Q: A histidine on a strand, among phenylalanines and leucines, marks the site on this target, a THAP4-like heme-binding beta-barrel domain-containing protein from Pterygota.

The target is: MSIPKELEGKVVSENEAVKPLSWLVGRWRSETGRGSFPTIPTFEFAEELEFFVLGQQPLLNYTAFSFKPGPDVPMHCEKGFLRIKPGTNSLSFMVAHNLGLTVLEEGEVHGNEINLESKNIGRMSFAKDPAVTKLTRQLKLNGDVLEQIVHMETTNTPLTEHLVTKYRKI

The starting nanobody is: QLQLVESGGGLVQAGGSLRLSCTASGSDYYMGWFRQGPGKEREFVASISDSGDKKYYVDSVKGRFTISRDNAKNTLYLQMNSLKSEDTAVYYCAAAKYLHYYFEEHWGKGTRVTVSS

How are substitutions judged?

A: Every structure and binding effect here is computed, not measured. Each round is compared with the template, the best design so far. Substituted residues are the nanobody's, their contacts are the target's, and numbering is sequential along each chain.

Q: True or false: Met31 to Tyr, Ala94 to Leu, His100 to Asn and Glu105 to Phe together weaken binding.

A: Met31 and Ala94 graze Pro41, while Glu105 touches Thr39 and Pro130. His100 hydrogen-bonds to Ser66 amid Phe43, Phe45, Met75, His76 and Leu163. True, predicted binding weakens. No reliable pose emerges. Losing the well-enclosed histidine is a plausible cause, but no substitution is isolated.

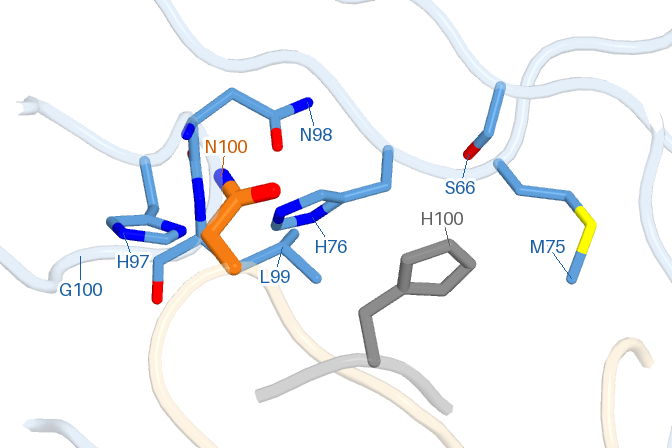
His100 (gray) to Asn (orange), overlaid on the earlier pose, with target Ser66, Met75 and His76 (blue). In every panel, a dashed line is a polar contact in that particular model; the text goes by what most predictions agree on, which may be fewer bonds.

Q: What are Gly32 to Arg, Asp50 to Tyr, Tyr56 to Trp and Glu104 to Ala likely to do?

A: Gly32 skims Pro41, Asp50 forms a salt bridge with Lys68, Tyr56 hydrogen-bonds to Glu44, and Glu104 rests against Lys128. They likely diminish binding greatly, the prediction says. Without a dependable pose, added bulk and lost polar contacts both remain suspects.

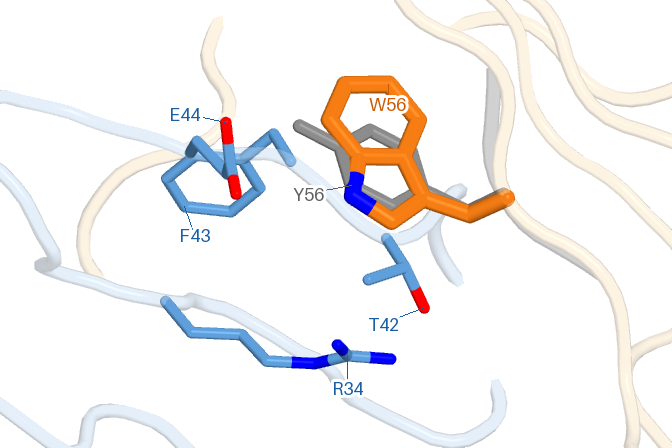
Tyr56 to Trp, overlaid on the earlier pose, with target Thr42, Phe43 and Glu44.

Q: Before I order Glu104 to Trp alone, does it hurt?

A: Glu104 touches only Lys128. Yes, predicted binding suffers badly. The nanobody finds no convincing placement; perhaps the starting arrangement cannot accommodate a large, uncharged ring beside that lysine.

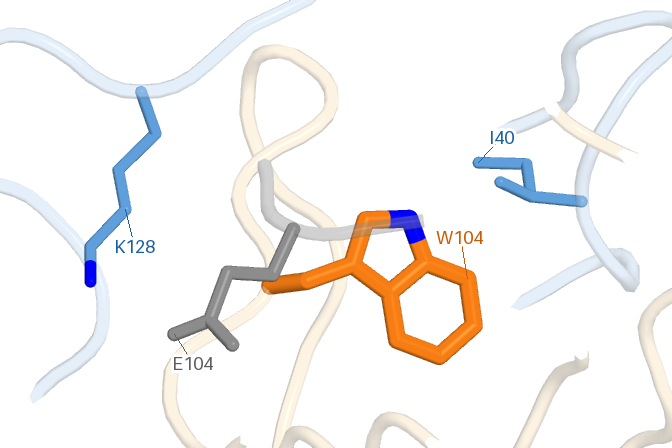
Glu104 to Trp, with target Ile40 and Lys128.

Q: Is binding lost with Phe103 to His?

A: Phe103 lies against Phe37, Ile40, Pro130 and Met152. No, predicted binding gains, and this becomes the template. His103 only brushes Asp129 and Pro130, but nanobody Lys54 and Glu104 gain salt bridges to Glu44 and Lys128, respectively. These may outweigh the lost hydrophobic contact.

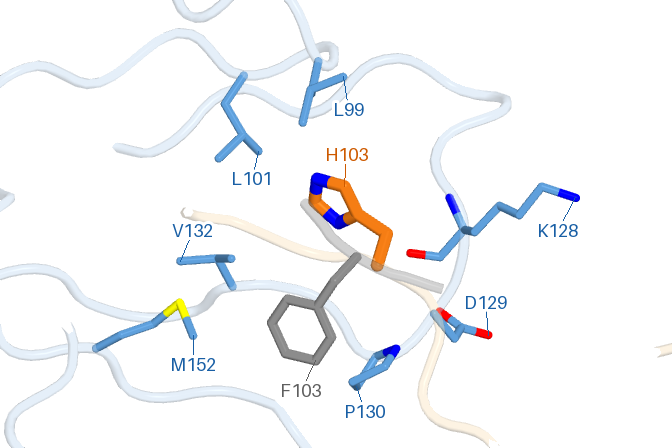
Phe103 to His, with target Asp129, Pro130 and Met152.

Q: Does combining Lys55 to Thr, Tyr56 to Ile, Tyr98 to Met and Glu104 to Trp improve binding, or is it a liability?

A: Lys55 has no steady partner. Tyr56 meets Arg34, Thr42 and Glu44, Tyr98 meets target Leu99, and Glu104 pairs with Lys128. The combination greatly improves predicted binding, and all four join the template.

The pose shifts. Ile56 lines the loop from Pro38 to Pro41, and Met98 reaches Ser66, Phe67, Lys68 and Met75. Trp104 leans on Ile40, its backbone hydrogen-bonding to Asp129. No single substitution earns the credit, but the changed setting may explain why tryptophan is now tolerated.

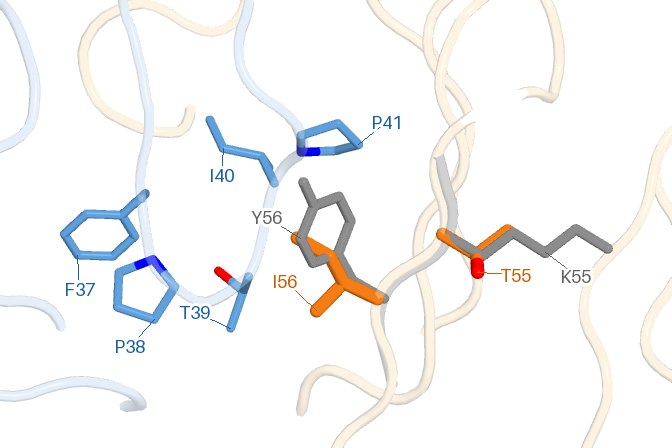
Tyr56 to Ile and Lys55 to Thr, with the old binder overlaid on the new pose beside target Phe37 through Pro41.

Q: True or false: Ile56 to Tyr, Met98 to Asp, His100 to Ile and Tyr102 to Gly make a weaker binder.

A: Ile56 and Met98 hold those new contacts, His100 sits by Phe43, Ser66 and His76, and Tyr102 meets Phe37, Ile40 and Met152. True, it is predicted to be far weaker. No trustworthy pose remains, so the cause is unresolved, though burying aspartate's charge could be costly.

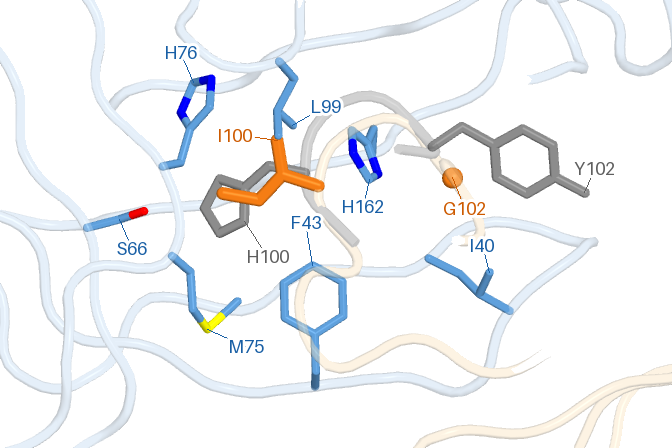
His100 to Ile and Tyr102 to Gly, with target Ile40, Phe43, Ser66 and His76.

Q: What's Tyr30 to Glu likely to do?

A: Tyr30 covers Pro41 and Phe43 and hydrogen-bonds to the Thr42 backbone. Binding is expected to diminish sharply. Glu30 forms a salt bridge with Lys68, apparently poor compensation for the ring and its hydrogen bond.

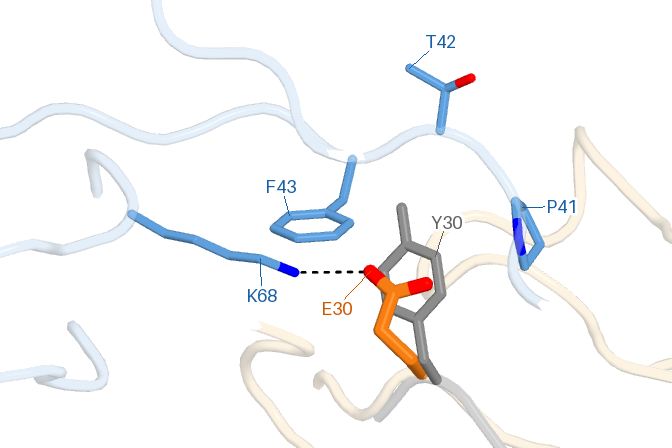
Tyr30 to Glu, with target Pro41, Thr42, Phe43 and Lys68.

Q: Before Met98 to Tyr goes on the order sheet, does it hurt?

A: Met98 contacts Ser66, Phe67, Lys68 and Met75. Yes, modelled binding suffers. Tyrosine adds Val73, Pro74 and hydrogen bonds to the Phe67 and Lys68 backbones, but leaves Met75. Flexible methionine may simply fit better.

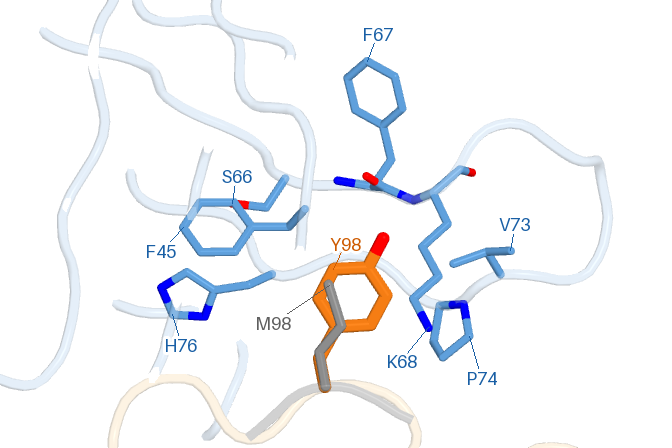
Met98 to Tyr, with target Phe67, Lys68, Val73 and Pro74.

Q: Is binding lost with Tyr102 to Pro?

A: Tyr102 hydrogen-bonds to Thr39 and touches Phe37, Ile40, Pro130, Met152 and Thr154. Yes, predicted binding declines steeply. Proline keeps only Phe37, Met152 and Thr154. Its constrained backbone, lacking an amide hydrogen, may distort the nanobody's loop.

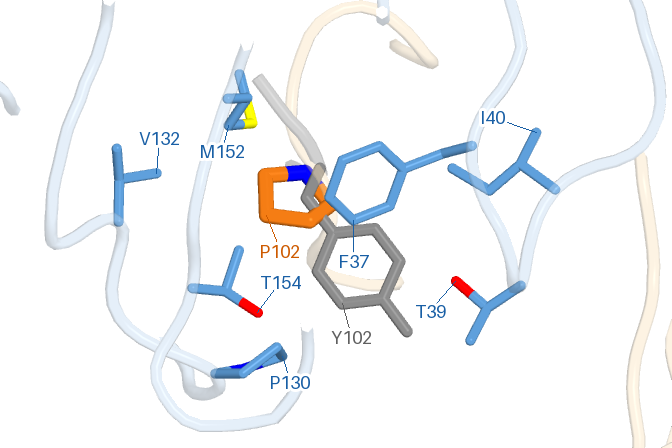
Tyr102 to Pro, with target Phe37, Thr39 and Met152.

Q: Does Tyr102 to Ala improve binding, or is it a liability?

A: The same tyrosine contacts are at stake. It improves predicted binding and enters the template. Alanine only grazes its neighbors, including Phe37, Thr39 and Met152, while nanobody Lys54 gains a hydrogen bond to Thr42. A small residue may let the interface settle without proline's constraint.

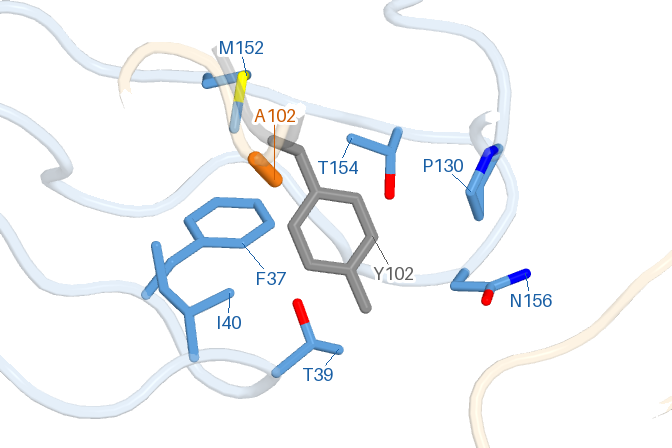
Tyr102 to Ala, with target Phe37, Thr39 and Met152.

Q: True or false: His100 to Pro weakens binding.

A: His100 hydrogen-bonds to Ser66 among Phe43, Phe45, His76 and Leu163. True, computed binding is much weaker. Proline loses that bond and the Phe43 contact, suggesting this pocket suits a polar aromatic ring, although backbone strain could also contribute.

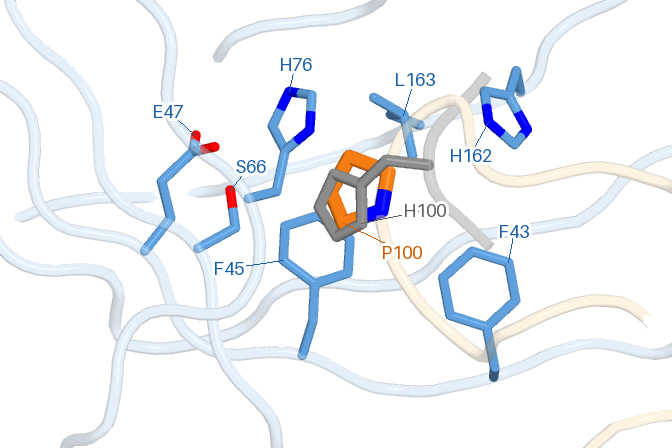
His100 to Pro, with target Phe43, Phe45, Ser66 and His76.

Q: What are Asp50 to Trp, Ile56 to Tyr, Met98 to Tyr and His103 to Ser likely to do?

A: Asp50 pairs with Lys68, Ile56 lines Pro38 through Pro41, and Met98's partners now include Phe45. His103 meets target Leu99 and Asp129. Predicted binding diminishes greatly. Ser103 keeps both partners, but the salt bridge disappears, Tyr56 misses Pro38 and Thr39, and Tyr98 misses Phe45 and Ser66. Several losses probably add up.

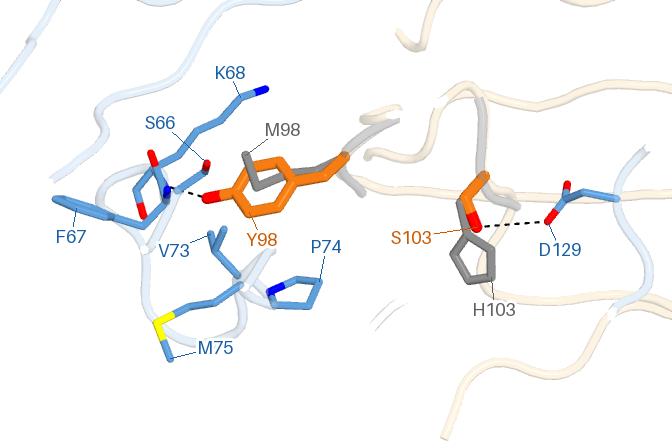
Met98 to Tyr and His103 to Ser, with target Phe67, Lys68, Met75 and Asp129.

Q: Before I order Lys97 to Trp, does it hurt?

A: Lys97 scarcely reaches Lys68. Yes, binding is predicted to suffer. Trp97's backbone hydrogen-bonds to Lys68, but nanobody Asp50 loses its salt bridge, and nanobody Lys54 and Trp104 lose hydrogen bonds. The bulk may unsettle the wider interface.

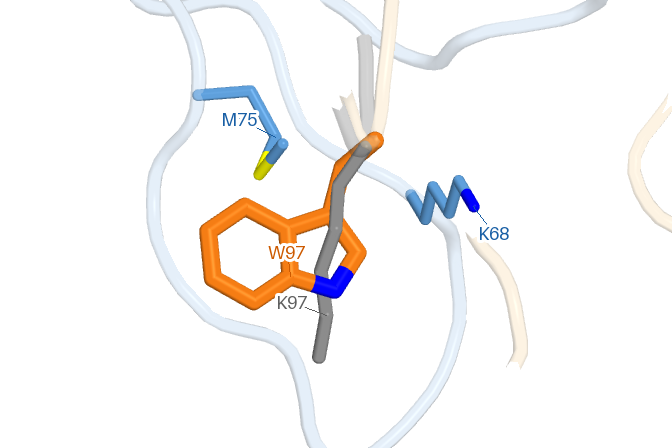
Lys97 to Trp, with target Lys68 and Met75.

Q: Is binding lost with Ser47 to Tyr?

A: Ser47 hydrogen-bonds to the Thr39 backbone. Yes, modelled binding declines severely. Tyrosine rests on Pro41 instead, and nanobody Ser49, Lys54 and Ile56 each lose a contact with that loop, which suggests crowding.

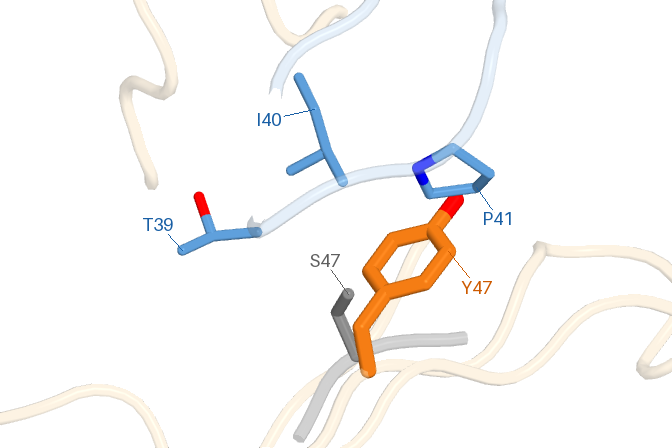
Ser47 to Tyr, with target Thr39, Ile40 and Pro41.

Q: Do Ile48 to Val, Ile56 to Met, Leu99 to Trp and Ala102 to Asn improve binding, or are they a liability?

A: Ile48 grazes Pro41, Ile56 follows that loop, nanobody Leu99 touches Ile40 and Phe43, and Ala102 makes only light contacts. They're a predicted liability. The first three positions keep their partners, and Asn102 hydrogen-bonds to Thr39. However, nanobody Lys54 loses its Thr42 bond and His100 loses Phe43. The contacts single out no culprit.

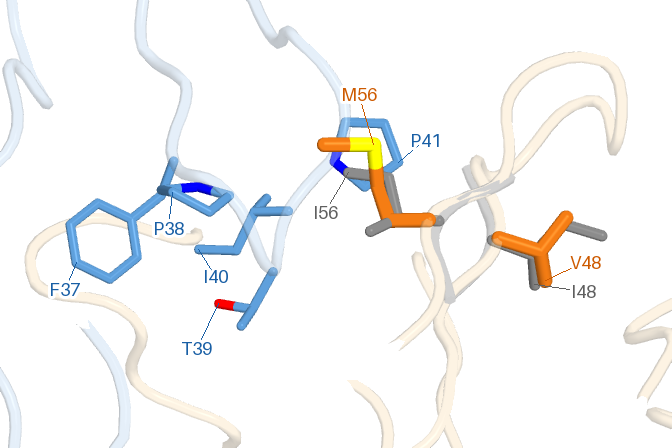
Ile56 to Met and Ile48 to Val, with target Phe37 through Pro41.

Q: Which design ranks highest overall?

A: The template carrying Thr55, Ile56, Met98, Ala102, His103 and Trp104 is predicted to bind far better than the start, with a confidently modelled interface.

Its sequence is: QLQLVESGGGLVQAGGSLRLSCTASGSDYYMGWFRQGPGKEREFVASISDSGDKTIYVDSVKGRFTISRDNAKNTLYLQMNSLKSEDTAVYYCAAAKMLHYAHWEHWGKGTRVTVSS

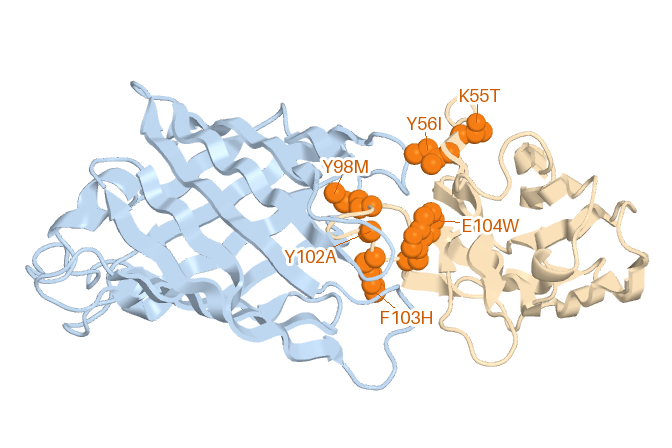
The whole complex, with the target pale blue, the nanobody pale orange and side chains differing from the start as orange spheres.

Q: What does this target want from a binder?

A: Against the target's strands, the predictions favor flexible, hydrophobic Met98 and a polar ring at His100. Nanobody Tyr101, never varied, also sits there extensively and hydrogen-bonds to Glu78. Along the target's Pro38 to Thr42 loop, they favor aromatic Tyr30, small polar Ser47 and little bulk at Ala102. His103 supplies a hydrogen bond to Asp129. Aliphatic Ile56, aromatic Trp104 and acidic Asp50 also appear to suit this pose, though their support comes from combined substitutions.

The predictions disfavor proline at nanobody positions 100 and 102, large rings at 47 and 97, tyrosine at 98 and glutamate at 30. A new hydrogen bond or salt bridge need not help when it costs the surrounding fit.